Scientist: The target is a YciI family protein from Vogesella. What is its site like?

Colleague: It is mostly helical surface, with some adjoining loop. Nobody has made or assayed these binders, so every structure and binding effect here is a prediction.

Scientist: The target sequence is: MTTMHHYLYLLHPTRPDMLRSGLSDHEAECISQHTCYLDDLCLAGKVTLFGRTTTNDERVFSMVLVNTGIEDEARRIMQADPVITGGVMRGELFPFRISGMRGMKV

The starting antibody Fv is: VH: QVQLQETGGGLVQPGASMKLSCKASGFTVGKSGMYWVRQRPGQGLEWVAWIVGGSPLTDYNDKVKGRATITRDTSSNTAYLQMSSLTSEDTAVYYCARMYKKEAYWGQGTTVTVSS VL: DIVLTQTPLTLPVSPGQRATISCRASQSVSEGGEISSQWYQQKPGQPPKLLVYWNSNLASGVPARFSGSGSGTDFTLTIHPVEPEDFATYFCQQGPVLPGTFGGGTKLEIK

Co-folded model of the target and the binder:
């Protein structure tokens, strides 16, 4: 029996030109806090994986893979993300299944 | 050097409140996850409270939920644990800890004894 | 609540030998997420020191003679070869960190 253990949230800039035109001080601070937030959640085992696309155009997005089968917990984690609370990114939450993964160092 | 120094322990009466402090140096408290962990006499370790780095998000052990508050103060670079309605089961050494990337740092602990 | 059972309670070994400490969880899921293990070392009068997180990742500064493994409900810390400074008490902890529980400890003693 396969147990659902993950939710995925995607983050998109609220300002489409954010990376192309350069970050404001507010945006840079929120992104710095966001990195700290996800590092802690990952170390705690509440986040399995996070990263972003490396493009700098309007198609840029970040992803966060949350280790929970409970939607309310995943939504609480997404909504507390500093880039969401600071208004610099918007989020979208999905139930998610990991279908494959190999070990790698990051 | 990262250092953590706990203060605020001592003898307290049942039903009282306490406020423990964790003074940090070598890093900025506001961006680091901060933890309180306790060790009761003759027992193992027990997480008490967590405040997530870069966020006001907190979580608590069910045994203290509703009577414990973890906070941080960036101006003094200090994290706090405030607990009320203390009982003898709260008697323990209280450690603060910081986890950052692949490193964990602990203070030396402060002892709280709840006794009449 | 997840109960962690550590075995053995006391593990006598000689320096140079392999020490294996086991931690079994009562269930493999906590609050809908998969659990993982952390391992801590504690010497008398000192705070705990993190050795392993997320089953098998070594914390910074931890020697390669330490390794962690496991999944589901069964987790293991291995020390090989045991060095004189490794005689201490070892605790497993289940993750997610909160409501993370700790095992009762294993005292690694010189044989």
């Amino acid at each position: 029996m396969t147990t659902m253990h993950h939710y995925l949230y995607l983050l998109h800039p609220t300002r489409p030109d954010m990376l192309r035109s350069g970050l404001s001080d507010h945006e840079a601070e929120c992104i710095s806090q966001h990195t700290c937030y996800l590092d802690d959640l990952c170390l705690a085992g509440k986040v399995t994986l996070f990263g972003r696309t490396t493009t700098n155009d309007e198609r840029v997005f970040s992803m966060v893979l949350v280790n929970t089968g409970i939607e309310d917990e995943a939504r609480r984690i997404m909504q507390a993300d500093p880039v969401i609370t600071g208004g610099v990114m918007r989020g979208e939450l999905f139930p998610f299944r990991i279908s494959g993964m190999r070990g790698m160092k990051v | 050097q990262v250092q953590l120094q706990e203060t605020g322990g001592g003898l307290v009466q049942p039903g009282a409140s306490m406020k423990l402090s964790c003074k940090a140096s070598g890093f900025t408290v506001g961006k680091s996850g901060m933890y309180w962990v306790r060790q009761r006499p003759g027992q193992g370790l027990e997480w008490v409270a967590w405040i997530v780095g870069g966020s006001p998000l907190t979580d608590y052990n069910d045994k203290v939920k509703g009577r414990a508050t973890i906070t941080r103060d960036t101006s003094s670079n200090t994290a706090y644990l405030q607990m009320s309605s203390l009982t003898s089961e709260d008697t323990a050494v209280y450690y603060c800890a910081r986890m950052y990337k692949k490193e964990a740092y602990w203070g030396q602990g402060t002892t709280v004894t709840v006794s009449s | 609540d997840i109960v962690l059972t550590q075995t053995p309670l006391t593990l006598p070994v000689s320096p140079g030998q392999r020490a294996t400490i086991s931690c079994r969880a009562s269930q493999s899921v906590s609050e809908g997420g998969e659990i993982s293990s952390q391992w801590y070392q504690q010497k008398p009068g000192q705070p705990p020191k993190l050795l392993v997180y997320w089953n098998s990742n070594l914390a910074s500064g931890v020697p390669a003679r330490f390794s962690g493994s496991g999944s589901g409900t069964d987790f293991t810390l291995t020390i090989h070869p045991v060095e004189p400074e490794d005689f201490a008490t070892y605790f497993c902890q289940q993750g997610p960190v909160l409501p993370g529980t700790f095992g009762g400890g294993t005292k690694l003693e010189i044989k």

How do they meet?

Colleague: Numbering is sequential along each chain, with H: and L: marking the binder's heavy and light chains, and target residues unprefixed. The heavy chain's binding loops, or CDRs, cover the helix around Y37 and D40. CDR-L3 meets A44 and K46, while CDR-L1 reaches N67 through G69.

Scientist: What does G to K at position H:53 do?

Colleague: This CDR-H2 glycine hydrogen-bonds through its backbone to D40 and to the backbone of Y37. The variant is predicted to bind far more weakly, and it has no reliable pose. There may be too little room for lysine. The starting design stays as the template, meaning the best design so far.

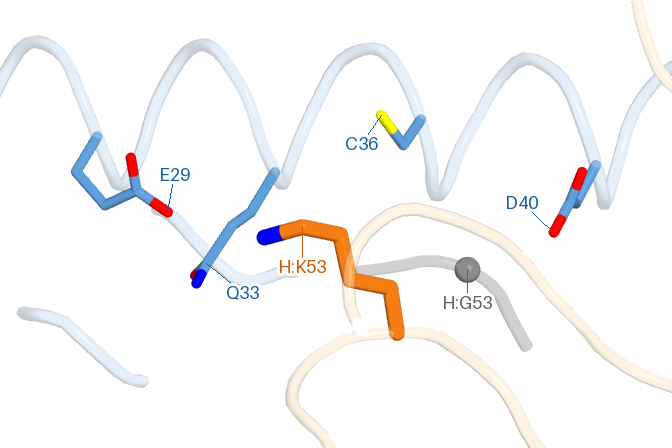
G to K at position H:53 is overlaid on the template's pose, with the old residue gray, the new one orange, and target E29, Q33, C36 and D40 blue. In every panel, a dashed line is a polar contact in that particular model; the text goes by what most predictions agree on, which may be fewer bonds.

Scientist: How about G to K at position H:54 with S to P at position H:55?

Colleague: Further along CDR-H2, H:G54 grazes Q33 and P82, and H:S55 rests against Y37. Computed binding goes down sharply, and the placement is uncertain. Proline could distort the loop, or lysine could suit the surface poorly.

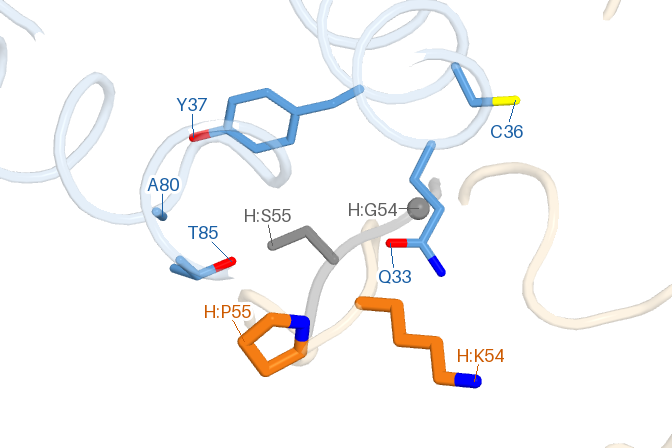
H:K54 and H:P55 are overlaid on the template's pose near target Q33, C36, Y37 and A80.

Scientist: And G to R at position H:54 with G to I at position L:33?

Colleague: Both glycines make only faint contact, H:G54 with Q33 and P82, and L:G33, in CDR-L1, with N67 through G69. This is a large predicted loss, with no dependable structure. Both variants with a positive charge at H:54 fare badly, but each carries another swap, so charge is only a suspect.

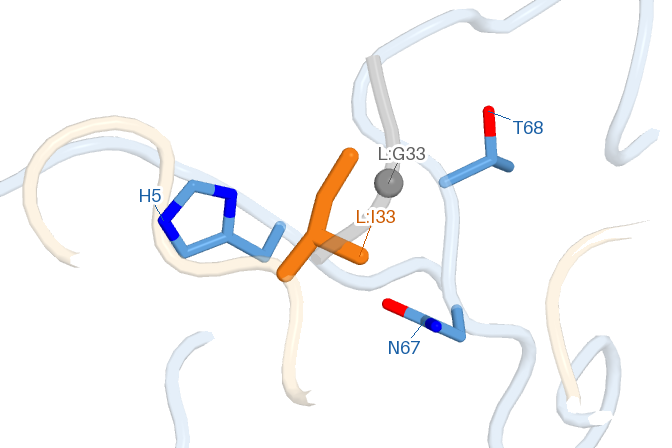
G to I at position L:33 is overlaid on the template's pose beside target H5, N67 and T68.

Scientist: What about K to R at position H:101 plus P to Y at position L:96?

Colleague: H:K101 in CDR-H3 just reaches L43, and L:P96 in CDR-L3 lies against K46. The pair is expected to hurt badly, and the new contacts are unclear. Replacing proline is the more drastic chemical change and might reshape the loop, though neither swap is isolated.

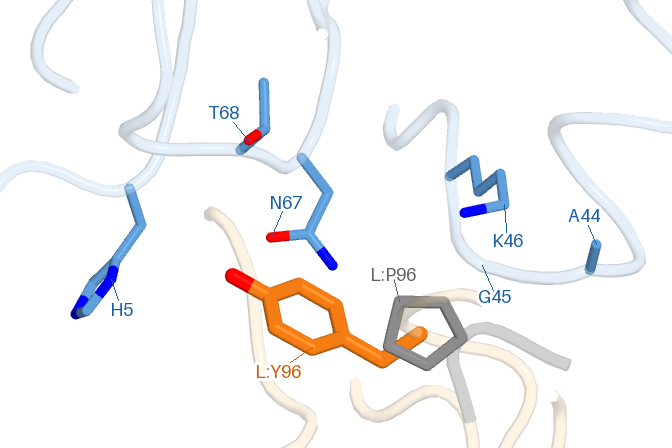
P to Y at position L:96 is overlaid on the template's pose near target A44, G45 and K46.

Scientist: Suppose the swaps are G to I at position L:32 and Y to F at position L:53.

Colleague: L:G32 in CDR-L1 shares a backbone hydrogen bond with G69, and framework residue L:Y53 brushes L43. Predicted binding is about the same, so the template stays. The isoleucine only skims N67 through G69, and the phenylalanine has no steady contact. L:E31 moves its backbone bond from T68 to G69 and escapes the like charge of E73, while H:S55 gains a bond to the A80 backbone. These changes may offset the lost bond.

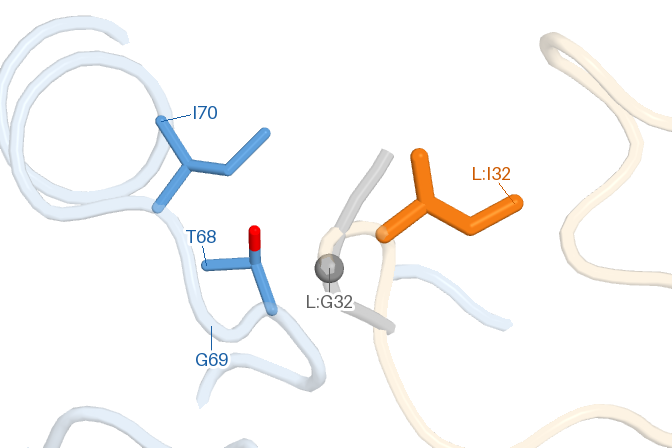
G to I at position L:32 is shown with target T68, G69 and I70.

Scientist: What if G to K at position H:53 is combined with P to Y at position L:96?

Colleague: That replaces the glycine bonded to Y37 and D40 and the proline against K46. The predicted loss is large, with no trustworthy pose. Tyrosine evidently offers no rescue for the lysine.

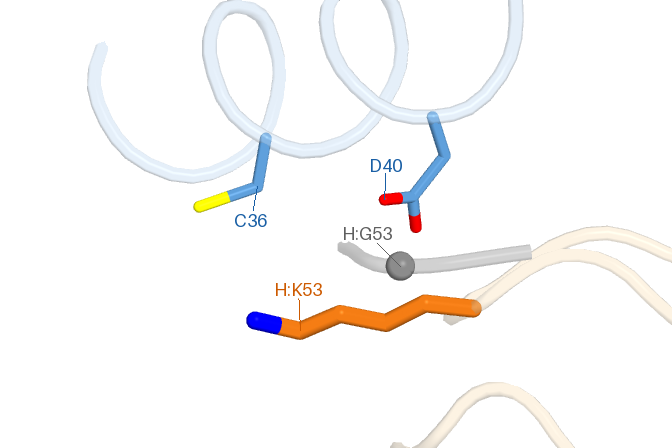
G to K at position H:53 is shown with target C36 and D40.

Scientist: How do L to V at position H:57 and E to L at position L:31 fare?

Colleague: H:L57 in CDR-H2 nestles against Y37, R76 and A80. L:E31 has a backbone bond to T68 but sits near negative E73. Computed binding falls steeply, and the pose is unresolved. Any relief from charge repulsion may be outweighed by valine's shorter reach or a disturbed CDR-L1.

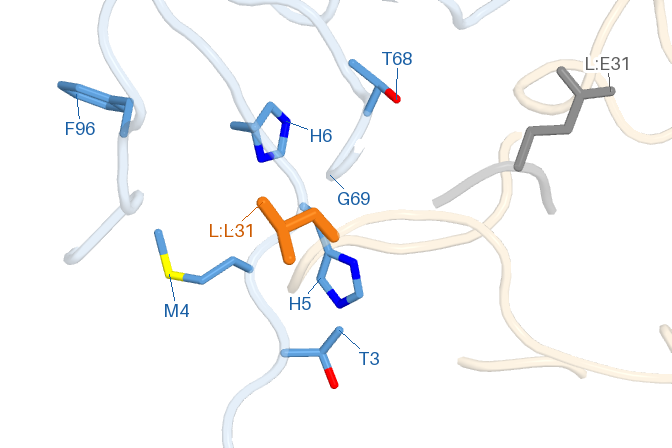
E to L at position L:31 is overlaid on the template's pose near target M4, H5, T68 and G69.

Scientist: What comes of G to F at position H:54 with Y to Q at position H:100?

Colleague: The glycine grazes Q33 and P82, and the CDR-H3 tyrosine lightly meets L43. This variant is predicted to bind more tightly and becomes the template. H:F54 lies against Q33 and C36, while H:Q100 still only brushes L43. The pose shifts, so H:V52 meets D40 and H:D59 forms a salt bridge with K46, while H:K31 loses its salt bridge with E29 and its contacts with S32 and C36. The ring plausibly covers helix surface that glycine leaves open, but the gain belongs to the pair.

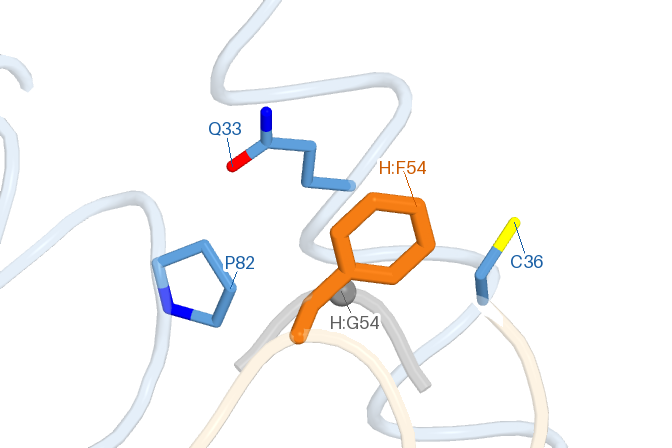
G to F at position H:54 is shown with target Q33, C36 and P82.

Scientist: On that template, what does Y to R at position H:35 do?

Colleague: This CDR-H1 tyrosine has marginal contact with L43 and A44. The swap is expected to hurt greatly. Arginine forms a salt bridge with D40, but the pose shifts, and despite some new contacts elsewhere, packing is lost between H:V52 and D40 and between H:D59 and K46. Accommodating the long, charged side chain probably costs more than the bridge returns.

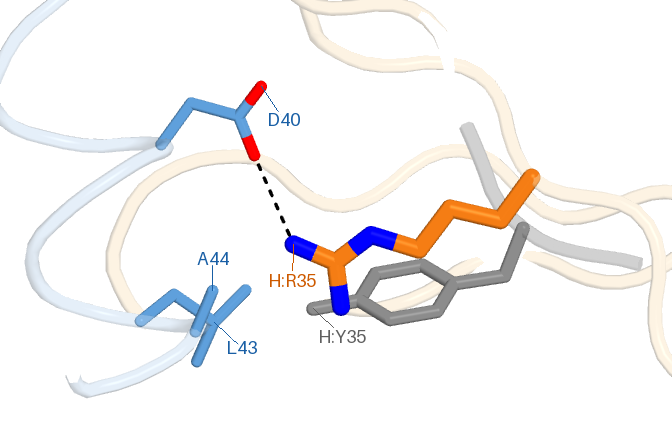
Y to R at position H:35 is shown with target D40, L43 and A44.

Scientist: And P to T at position L:99?

Colleague: That CDR-L3 proline has no consistent contact with the target. Computed binding goes up, and the swap joins the template. Threonine itself only grazes A44, but the pose shifts and both H:M99 and L:W54 settle against L43. Meanwhile L:E31 loses its packing with M4, and L:L98 with A44. The benefit looks indirect, perhaps because a less constrained loop lets the binder close around hydrophobic L43.

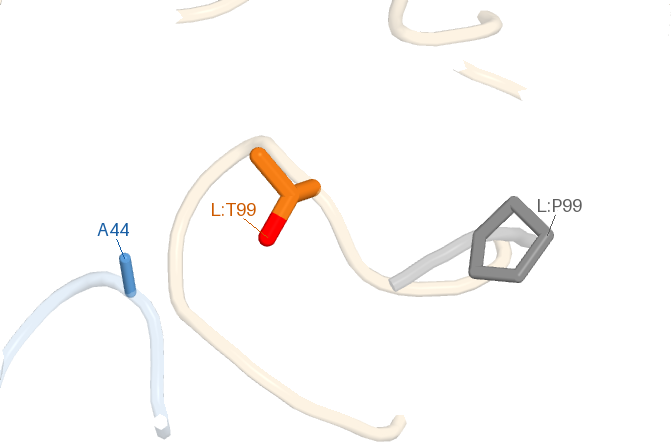
P to T at position L:99 is shown beside target A44, with the old binder overlaid on the new pose.

Scientist: What about G to A at both positions H:33 and H:53?

Colleague: These glycines, in CDR-H1 and CDR-H2, each hold D40 through a backbone hydrogen bond. The result is a large predicted loss. H:A53 keeps its bond, whereas H:A33 presses against D40 without one. The added methyl groups seem to crowd the aspartate.

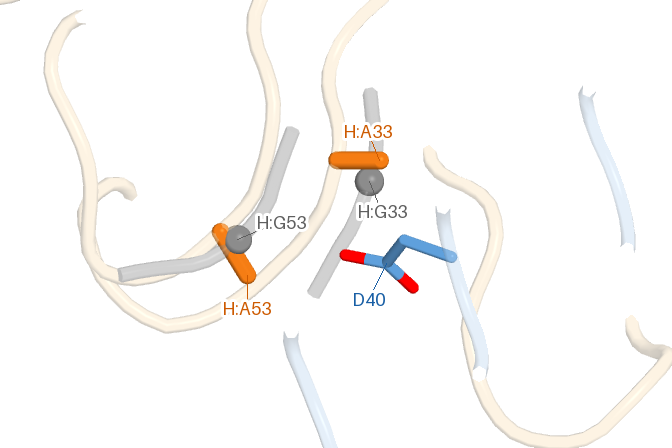
G to A at positions H:33 and H:53 is shown with target D40.

Scientist: And G to A at position H:53 with L to A at position L:98?

Colleague: H:G53 bonds to D40, while L:L98 in CDR-L3 now has no stable contact. The variant is predicted to bind more weakly. The D40 bond survives, L:A98 gains a backbone bond with L43 and touches A44, and L:T99 bonds to the A44 backbone. However, H:M99 and L:W54 come away from L43. That packing may be worth more than the new hydrogen bonds, though either swap could be responsible.

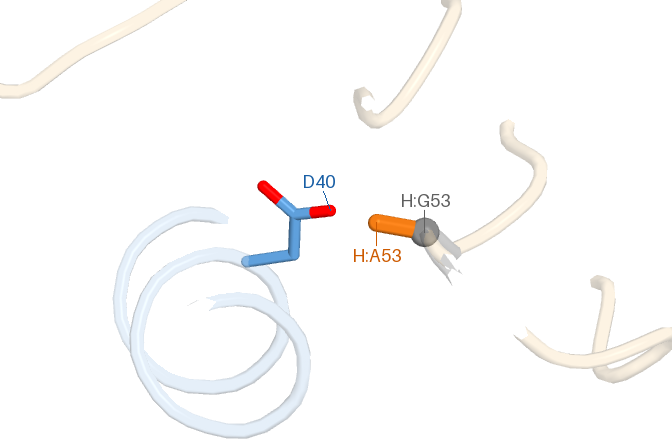
G to A at position H:53 is shown beside target D40.

Scientist: How does V to S at position H:52 turn out?

Colleague: This CDR-H2 valine fits against Y37, D40 and L41. Computed binding goes down. Serine makes only slight contact with Y37 and D40, although H:F54 now reaches Y37. A small polar group probably fills this largely hydrophobic patch less well.

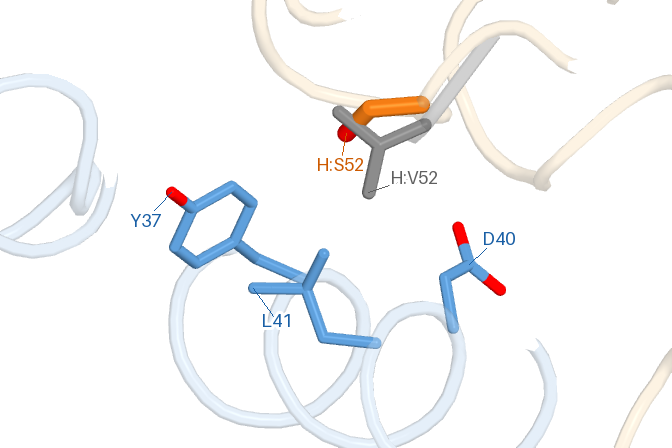
V to S at position H:52 is shown with target Y37, D40 and L41.

Scientist: What does G to A at position H:33 do alone?

Colleague: The glycine's contact is its backbone bond to D40. The swap is expected to hurt, though less than the double alanine at H:33 and H:53. Here the bond persists and the alanine presses on D40, suggesting that even a methyl group is a squeeze. The comparison also implies that H:A53 adds a cost when H:A33 is present.

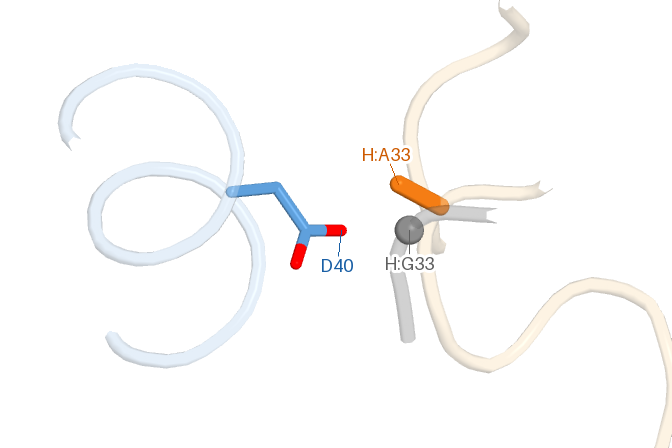
G to A at position H:33 is shown with target D40.

Scientist: And G to T at position H:33 with P to K at position L:96?

Colleague: H:G33 bonds to D40, and L:P96 now sits against A44 and G45. Predicted binding is far weaker. Threonine touches and hydrogen-bonds to D40, but the lysine only skims M4, G45 and N67. In the shifted pose, H:G53 loses its D40 bond, H:V52 leaves D40 and L41, and H:D59 approaches the like charge of E73. Bulk at H:33 may displace CDR-H2, and the lysine may contribute too.

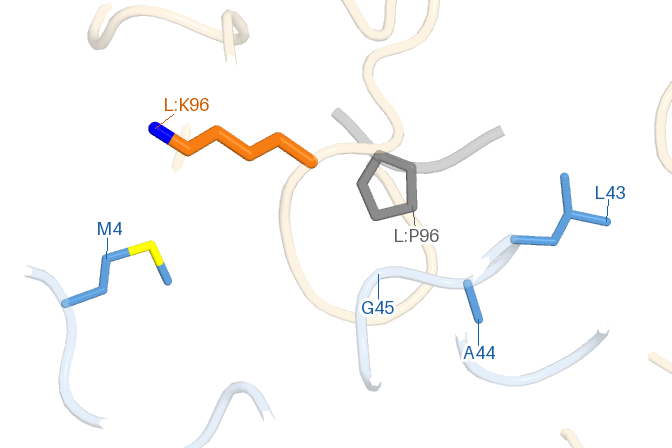
P to K at position L:96 is shown with target M4, L43, A44 and G45.

Scientist: What about V to A at position H:52 with G to A at position H:53?

Colleague: The valine covers Y37, D40 and L41, and the glycine bonds to D40. Together the swaps give a predicted loss. H:A52 retains only Y37, while H:A53 keeps the bond and meets C36, and H:L57 reaches L41. As with serine, a smaller residue at H:52 may leave the patch underfilled, but its effect is not separated here.

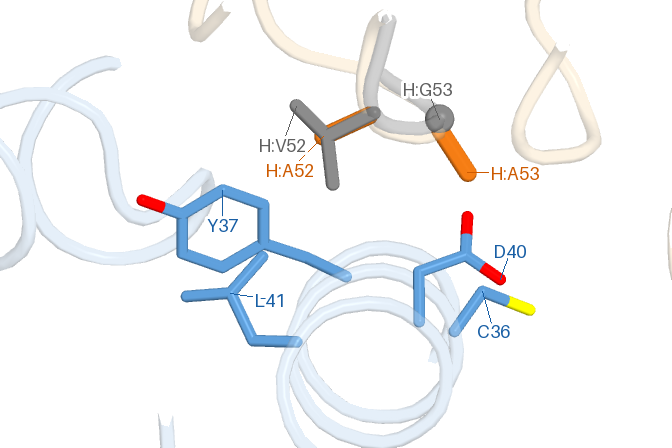
H:A52 and H:A53 are shown with target C36, Y37, D40 and L41.

Scientist: How about F to Y at position H:54 with N to S at position L:57?

Colleague: H:F54 rests on Q33 and C36, and L:N57 in CDR-L2 just reaches K105. Computed binding is essentially unchanged, and the template stays. Tyrosine keeps the same ring contacts, while serine has no lasting contact. The hydroxyl apparently adds little, and the K105 contact seems dispensable.

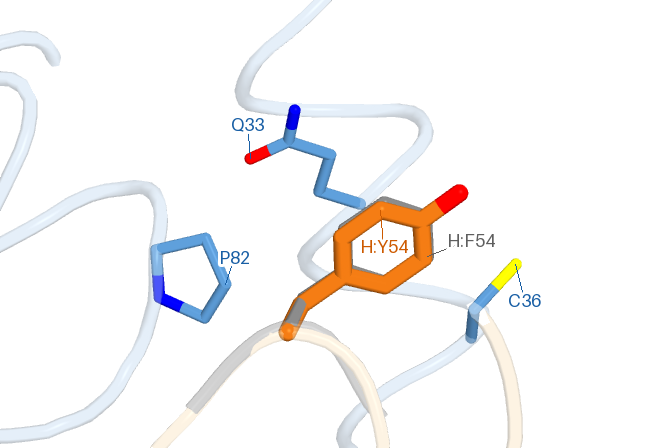
F to Y at position H:54 is shown with target Q33, C36 and P82.

Scientist: Which design is best overall?

Colleague: It is the template carrying G to F at position H:54, Y to Q at position H:100 and P to T at position L:99. It is predicted to bind far more tightly than the start, with moderate confidence in the modelled interface.

Its sequence is: VH: QVQLQETGGGLVQPGASMKLSCKASGFTVGKSGMYWVRQRPGQGLEWVAWIVGFSPLTDYNDKVKGRATITRDTSSNTAYLQMSSLTSEDTAVYYCARMQKKEAYWGQGTTVTVSS VL: DIVLTQTPLTLPVSPGQRATISCRASQSVSEGGEISSQWYQQKPGQPPKLLVYWNSNLASGVPARFSGSGSGTDFTLTIHPVEPEDFATYFCQQGPVLTGTFGGGTKLEIK

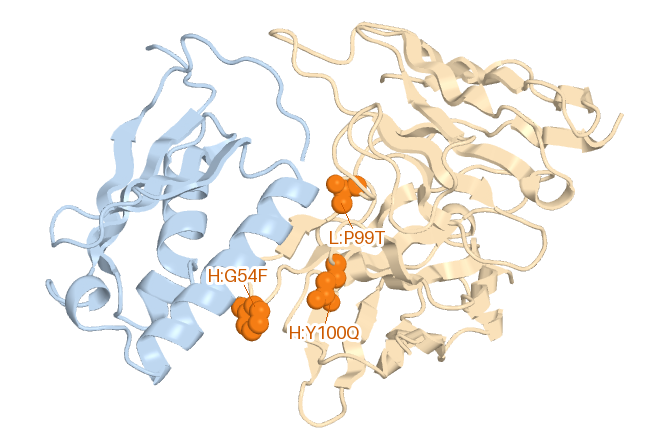
The whole final complex is shown with the target pale blue, the binder pale orange, and the changed side chains H:F54, H:Q100 and L:T99 as orange spheres.

Scientist: So what does this target want from a binder?

Colleague: The predictions favor a close fit along the helix from Q33 to A44. Glycines at H:33 and H:53 offer their backbones to D40. Around them, valine at H:52 covers Y37 and L41, and an aromatic ring at H:54, phenylalanine or tyrosine, covers Q33 and C36. Threonine is preferred over proline at L:99, apparently helping H:M99 and L:W54 reach L43. In the model, H:W50 also lies against L41, A44 and K46, L:P96 meets A44 and G45, L:V97 bonds to the L43 backbone, and acidic H:D59 pairs with K46, although no swap isolates their roles.

The predictions argue against adding bulk beside D40, shrinking H:52 or placing arginine at H:35, and both replacements for L:P96 appear only in combinations that fare badly. They favor preserving the snug packing on this helix over gaining a hydrogen bond or salt bridge that displaces it.